User: How does a nanobody grip a surface that mixes positive charges, exposed aromatic rings and backbone groups seeking hydrogen bonds? That is the problem at this site on a HicA family addiction module toxin from the Parcubacteria group.

The target sequence is: MSRSARITIADCSYQILIRIAKQCGFTLFEGRKHCKVKTRDGRFVTTIPRHNRVKRETARSIIDAMNASGASIRYS

The starting nanobody is: QVQLQESGGGLVQAGGSLRLSCAASGTTISRAILGWYRQAPGKEREFVAAIDSDGDTDYADSVKGRFTISRDNAKNTVYLQMNSLKPEDTAVYYCAVYLRSRRTGVFKDYWGQGTQVTVSS

Here is the predicted structure of the unmutated complex.
Amino acid sequence: MSRSARITIADCSYQILIRIAKQCGFTLFEGRKHCKVKTRDGRFVTTIPRHNRVKRETARSIIDAMNASGASIRYS
Amino acid sequence: QVQLQESGGGLVQAGGSLRLSCAASGTTISRAILGWYRQAPGKEREFVAAIDSDGDTDYADSVKGRFTISRDNAKNTVYLQMNSLKPEDTAVYYCAVYLRSRRTGVFKDYWGQGTQVTVSS
């Protein structure tokens, strides 16, 4: 069920990361400060902070977590 | 070495209550995401409840209004209060701890061995 995606890390936003997580088949649960990313069977993957611009290291860690859980997201 | 020990399971009549506990050692849970999952015989493990470090909770539809997850960071323990139990709640209940690595940012999951809950009619 892995899905491929491409992202430019320098331009990551909450909205872009949400779209990529949905594209890759993860389910999303909104919280007050973060969206939680889970696999279809309910296993927790990571959180995505609600920021217009997500810091590069944070975006990379989010993408790496999704890739460790079966996604194939390329970034630059 | 992270270890998780569940307790509080047992046999209870339908309509009754149980409180599950999961004590963690080898790490602190204050920044962790905590969860409870269950697995009935012949079925896949399913999500029950989760609580994050800010106290935000999430529940499976089948347990909303009946089950409450909570955390006590001082005791390094997560709880599941189960009220109005039904025979359908019969399962092995597992606690899960999700910790973010500061180096990689990836969450690592840790699981207990499970505790049996049996609800008789």

Expert: Charges and polar groups give up water on binding and need new partners, while rings need nonpolar cover that fits. Every structure and binding effect described here comes from computation, not measurement. Each variant is compared with the parent sequence, the best design up to that point. Substitutions are always in the nanobody, and numbering runs sequentially along each chain.

User: What does I33L do in CDR1?

Expert: Its predicted effect is neutral. Isoleucine rests against target F44, and leucine keeps that contact while also reaching target K36. Moving the branch point apparently matters little, and the parent sequence keeps I33.

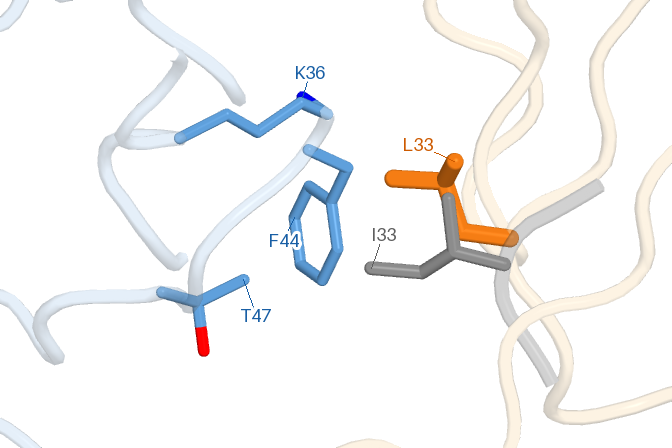
I33L near target K36, F44 and T47, with the old side chain gray, the new one orange and target residues blue. In every panel, a dashed line is a polar contact in that particular model; the text goes by what most predictions agree on, which may be fewer bonds.

User: And a much larger residue there, I33W?

Expert: This is expected neither to help nor to hurt. Tryptophan lies against target F44 just as isoleucine does, so the big ring fits but finds no new partner. I33 stays.

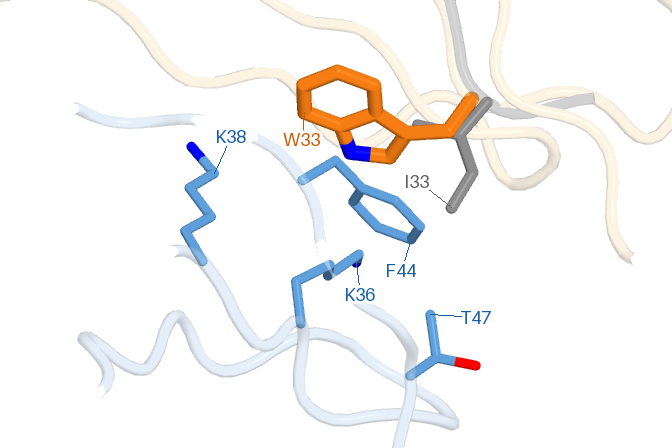
I33W with target K36, K38, F44 and T47.

User: What about F107L in CDR3?

Expert: The predicted effect is strongly positive. Phenylalanine touches target F44 and T46. Leucine lies along the target strand from F44 through T47, and its backbone forms a hydrogen bond with the backbone of V45. Elsewhere, binder I33, A50 and D52 gain contacts with target K36, F44 and F29, respectively. The smaller, still hydrophobic side chain probably lets the loop settle close enough to pair with the strand. F107L enters the parent sequence.

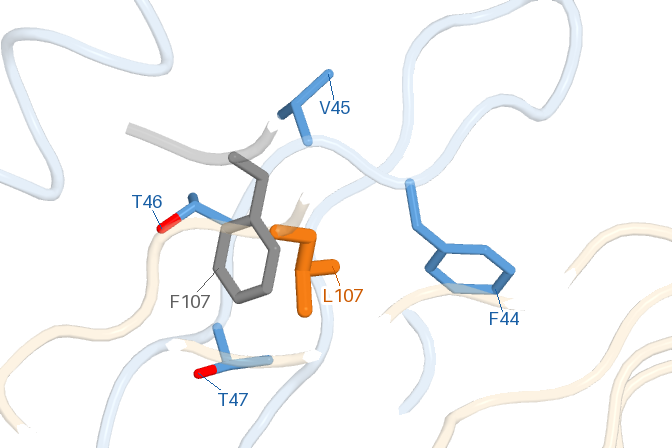
F107L beside target F44, V45, T46 and T47.

User: How does D54Y fare in CDR2?

Expert: It is computed to be neutral. Aspartate only grazes target R32 and K33, whereas tyrosine leans on both and makes a backbone hydrogen bond to R32. Binder R100 gains a hydrogen bond to target T47, but binder residues 104 to 106 lose contacts with target T47 and S61. Gains and losses may cancel, and D54 remains.

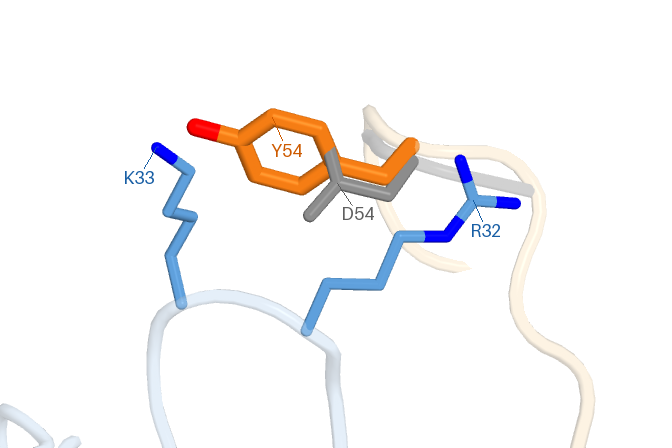
D54Y next to target R32 and K33.

User: What happens with Y98L in CDR3?

Expert: It is expected to hurt badly. Tyrosine sits against target F44 and forms a hydrogen bond with its backbone. With leucine, the prediction finds no reliable binding arrangement, so there are no new contacts to read. Both the ring and the hydroxyl are gone, and this variant cannot tell us which matters. Y98 is retained.

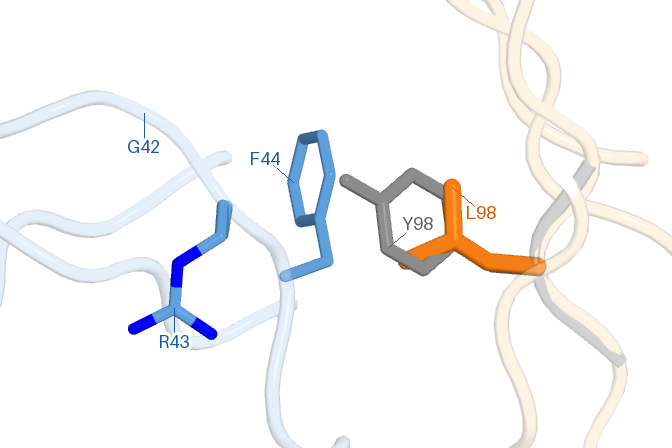
Y98L laid onto the parent's pose, with target G42, R43 and F44.

User: What does D58E do in CDR2?

Expert: The prediction is essentially unchanged. Either acid touches target F29 and forms a salt bridge with target K38, whose flexible side chain can presumably accommodate the extra length. Binder G105 loses a backbone hydrogen bond to target T46 at no evident cost. The parent sequence keeps D58.

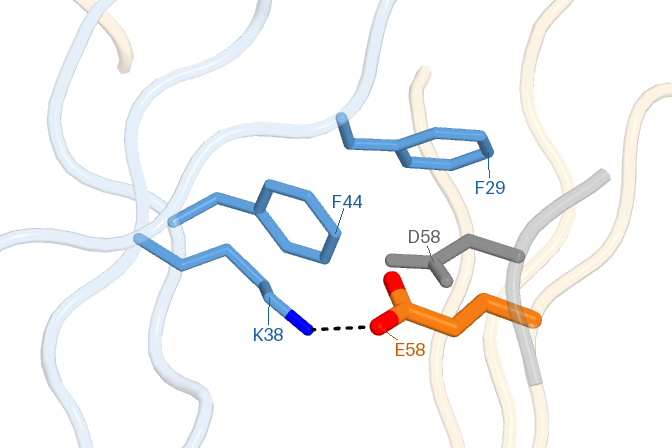
D58E with target F29, K38 and F44.

User: And the same lengthening at 54, D54E?

Expert: That is also computed to be neutral. Aspartate skims target R32 and K33, and glutamate brushes G31 and K36 as well without engaging any of them firmly. Merely placing an acid near basic residues seems to add little, so D54 stays.

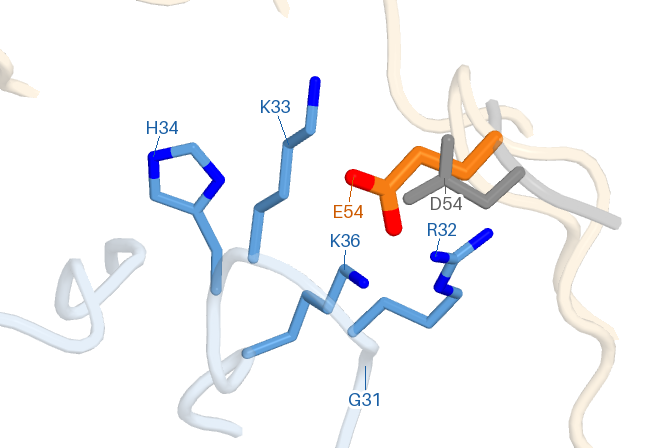
D54E near target G31, R32, K33, H34 and K36.

User: What about L107T?

Expert: The predicted effect is strongly negative. Leucine covers target F44 through T47 and pairs its backbone with V45, while the threonine variant has no dependable pose. Threonine is shorter, polar and branched next to the backbone, so it probably cannot supply the nonpolar cover that leucine, and less well phenylalanine, provides. L107 is kept.

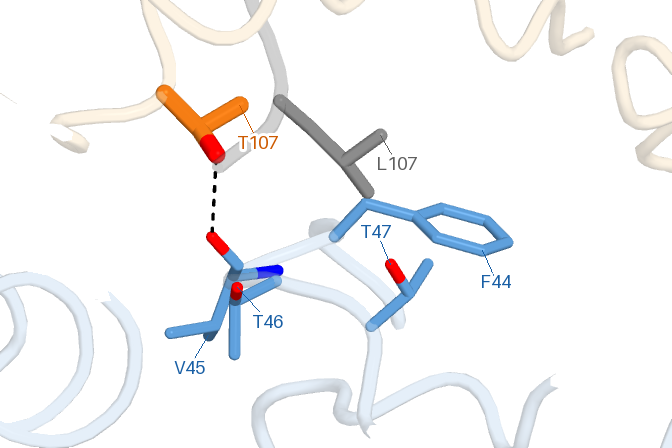
L107T with target F44, V45, T46 and T47.

User: How does R100Y in CDR3 turn out?

Expert: No real change is predicted. In this parent sequence, arginine hardly meets target H34 and T47, and tyrosine only brushes target S61. Binder residues 104 to 106 lose contacts with target T47 and S61, yet the overall result holds. Position 100 looks peripheral, and R100 remains.

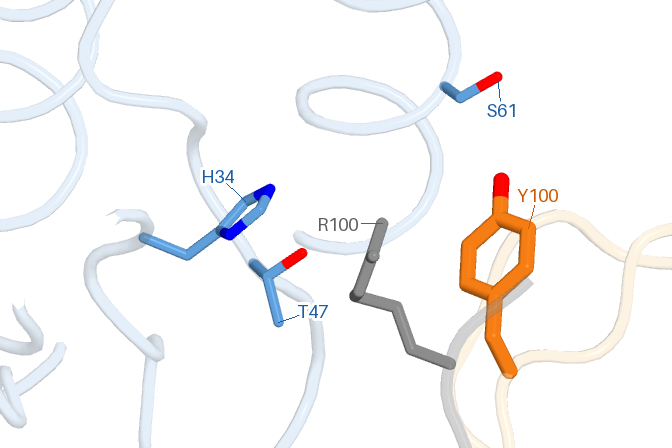
R100Y near target H34, T47 and S61.

User: What does G105S do in the same loop?

Expert: It is expected to help. Glycine makes backbone hydrogen bonds to target T46 and T47. Serine keeps the T46 bond, trades the T47 bonding for a backbone bond to S61, and nestles against S61 and I62 in the target helix. Binder T104 and V106 lose contact with target S61, and L107 with target T47. The gain may come from filling space beside the helix, or from making the loop less flexible. G105S joins F107L in the parent sequence.

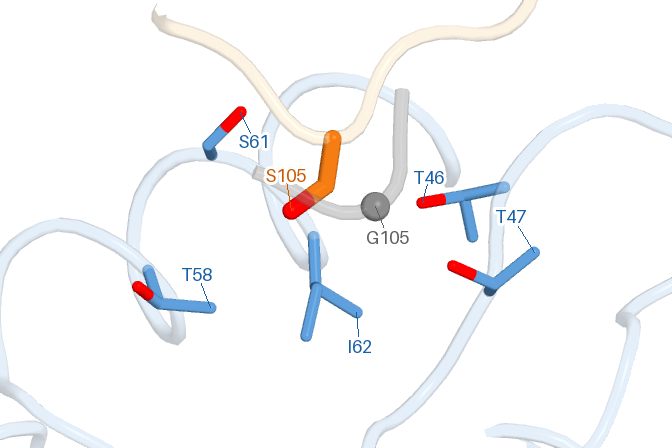
G105S with target T46, T47, T58, S61 and I62.

User: And K108L, further along CDR3?

Expert: Its predicted effect is negligible. Neither lysine nor leucine keeps a lasting contact with the target, which would explain why losing the charge matters so little. Binder S105 gains a hydrogen bond to target S61 without shifting the outcome. K108 stays.

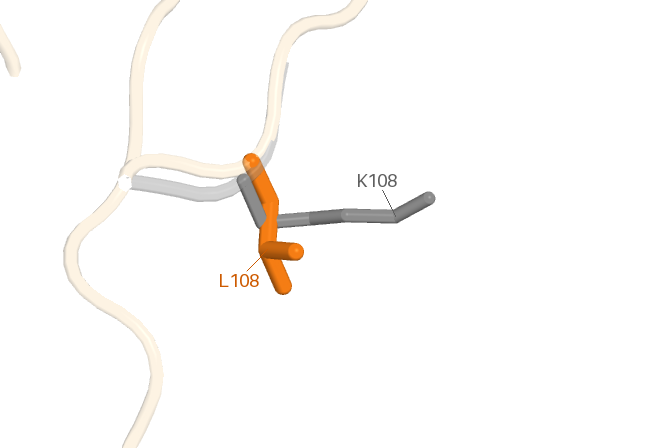
K108L, with no target residue close enough to be drawn.

User: What about D56L in CDR2?

Expert: It is computed to be highly unfavorable. Aspartate lies against target F29, G31 and R32, forming a salt bridge with R32 and a hydrogen bond to its backbone. With leucine the nanobody adopts a different pose, in which residue 56 touches target N52 and makes a backbone hydrogen bond to target Q15. Leucine's side chain can neither pair with a charge nor accept a hydrogen bond, so an anchor for the original orientation is probably lost. D56 is retained.

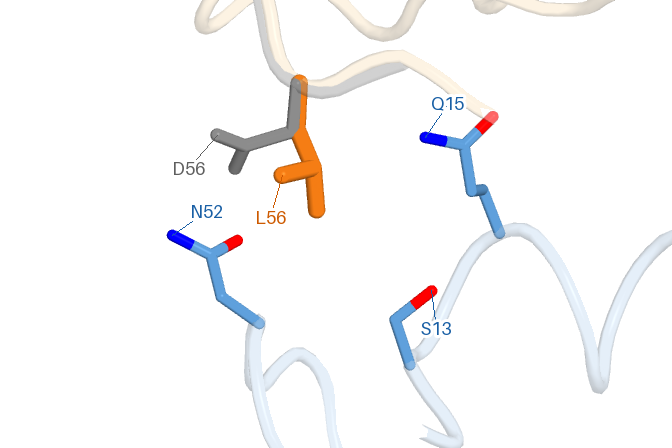
D56L with target S13, Q15 and N52, the old binder laid onto the new pose.

User: What does D58E do now that the parent sequence carries S105?

Expert: Again it is expected to make little difference. Glutamate preserves aspartate's contact with target F29 and its salt bridge with target K38, though binder D52 slips away from F29. Either acid appears to serve, and D58 stays.

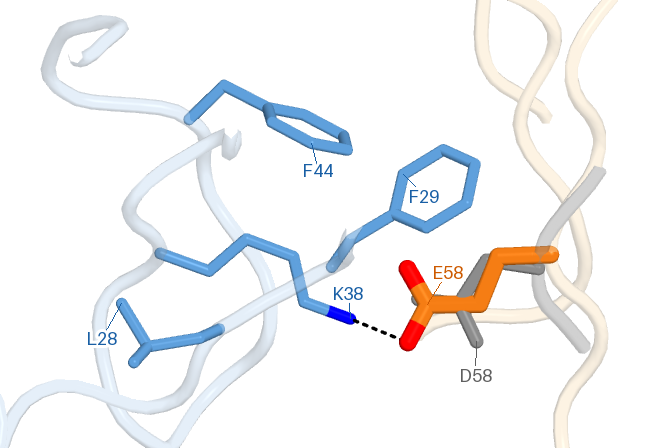
D58E with target L28, F29, K38 and F44.

User: How does S105V compare?

Expert: It is computed to be about level with serine. Valine gives up the contacts with target S61, keeps those with T46 and I62, reaches T58 and restores backbone pairing with T47. Binder V106 regains target S61, while binder A50 loses target F29. Serine's hydroxyl therefore seems dispensable, but this exchange of contacts brings no net gain. S105 remains.

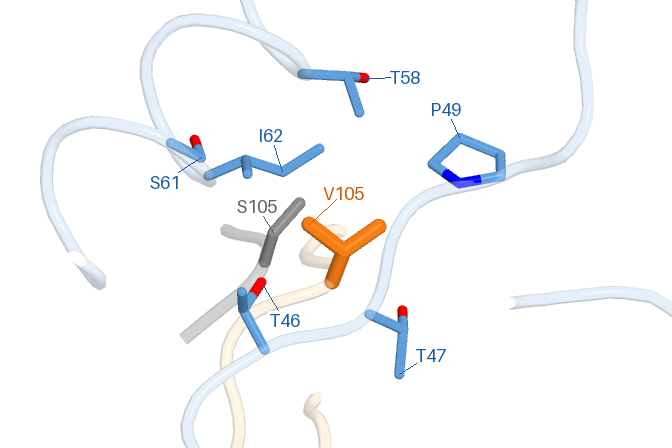
S105V among target T46, T47, P49, T58, S61 and I62.

User: What happens with Y98D?

Expert: The predicted effect is severely negative. Tyrosine lies against target R43 and F44 and bonds to the F44 backbone, whereas aspartate leaves no trustworthy model of the complex. An acid might in principle pair with R43, but a short, charged side chain is probably a poor substitute for a broad ring. Y98 is kept.

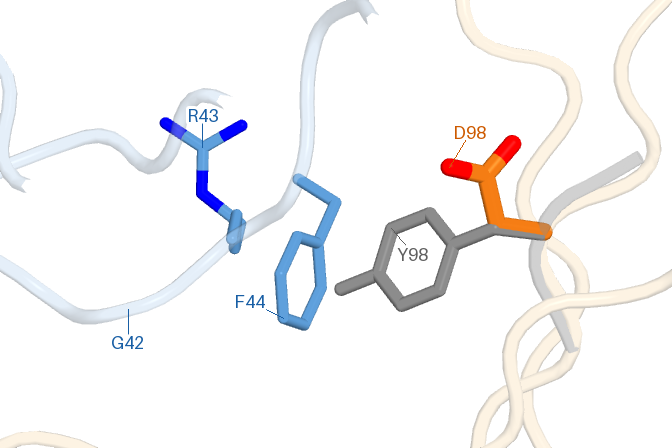
Y98D laid onto the parent's pose, with target G42, R43 and F44.

User: And Y98F?

Expert: This is expected to leave binding much as it is. Phenylalanine keeps the contacts with target R43 and F44 and loses the hydrogen bond to the F44 backbone. Set beside leucine and aspartate, this suggests that the aromatic ring is what counts and the hydroxyl is optional. The parent sequence keeps Y98.

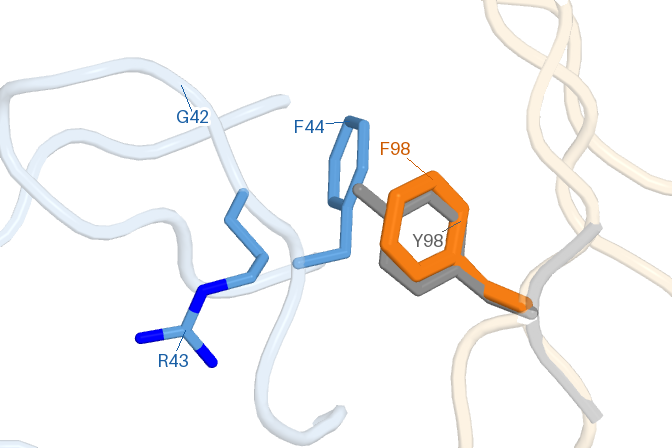
Y98F beside target G42, R43 and F44.

User: What does A50W do in CDR2?

Expert: It is expected to hurt a great deal. Alanine touches target F29 and F44. Tryptophan touches both and adds target K36, but binder D52 and D56 lose their contact with F29. The bulky ring probably wedges its neighbors away from the target, so an added contact need not mean a better fit. A50 stays.

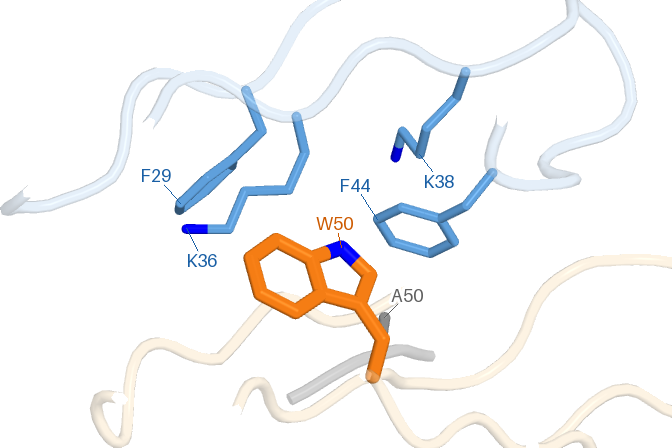
A50W with target F29, K36, K38 and F44.

User: What about D54F?

Expert: The predicted effect is neutral. Phenylalanine retains the backbone hydrogen bond that aspartate makes to target R32 in this parent sequence, and it adds contact with target K33. Binder framework residue F47 also meets target F44. With acids and aromatics faring alike, this side chain seems to contribute little, and D54 remains.

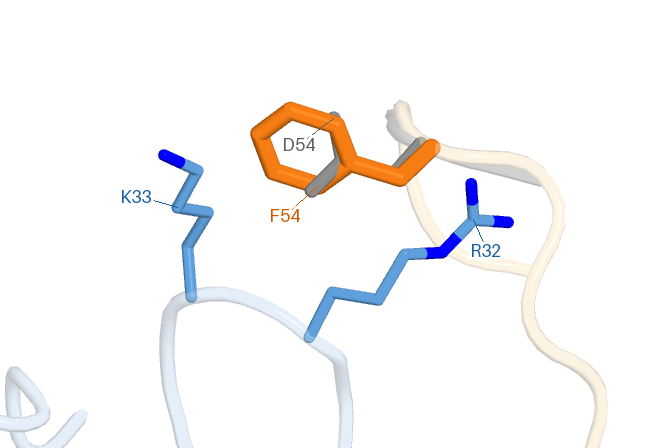
D54F next to target R32 and K33.

User: How does S105P fare?

Expert: It is computed to be favorable. Serine bonds through its backbone to target T46 and S61 and rests on S61 and I62. Proline bonds through its backbone to T46 and T47, and sits against T47, T58 and I62. Binder V106 regains target S61, while binder A50 loses target F29. Valine makes many of the same contacts without a gain, so the difference may lie in proline's closer packing on T47, or in its ring holding the loop in a suitable shape. P105 is carried into the parent sequence.

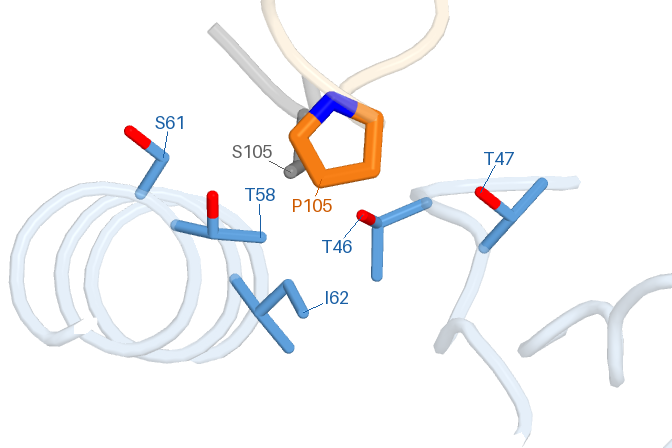
S105P with target T46, T47, T58, S61 and I62.

User: Which design comes out best overall?

Expert: The one carrying G105P+F107L relative to the start. Its predicted binding is far more favorable than the starting nanobody's, and its interface is modelled with confidence.

Its sequence is: QVQLQESGGGLVQAGGSLRLSCAASGTTISRAILGWYRQAPGKEREFVAAIDSDGDTDYADSVKGRFTISRDNAKNTVYLQMNSLKPEDTAVYYCAVYLRSRRTPVLKDYWGQGTQVTVSS

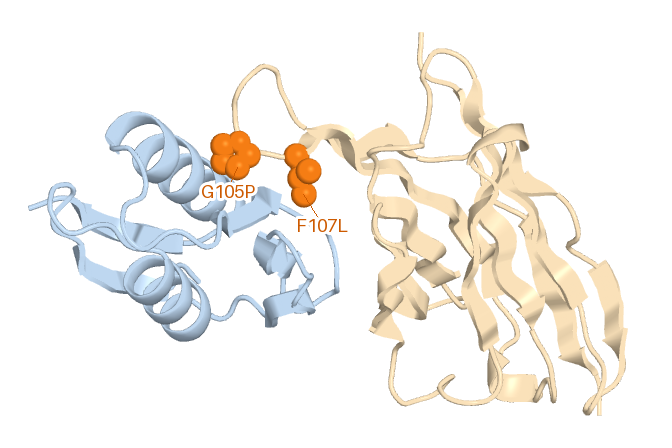
The whole final complex, with the target pale blue, the binder pale orange and the side chains that differ from the start as orange spheres.

User: So what does this target want from a binder?

Expert: The predictions favor nonpolar cover around target F44, with an aromatic ring at binder position 98, leucine at 107 and a small residue at 50. They also favor a CDR3 backbone that pairs with the target strand at V45 and T47, with proline at 105 fitting between that strand and the helix bearing T58 and I62.

On the basic side of the site, they favor aspartate at binder 56 facing target R32, and either acid at 58 facing target K38. Binder D52 pairs with target K36, and framework residues Y37, F47 and W111 meet target G42 and R43, though no variant tests their importance.

Binder positions 33, 54, 100 and 108 tolerate the substitutions tried, with no predicted gain. The changes to avoid are removing the ring at 98, putting a short polar residue at 107, replacing the acid at 56 with a hydrophobic side chain, and crowding position 50.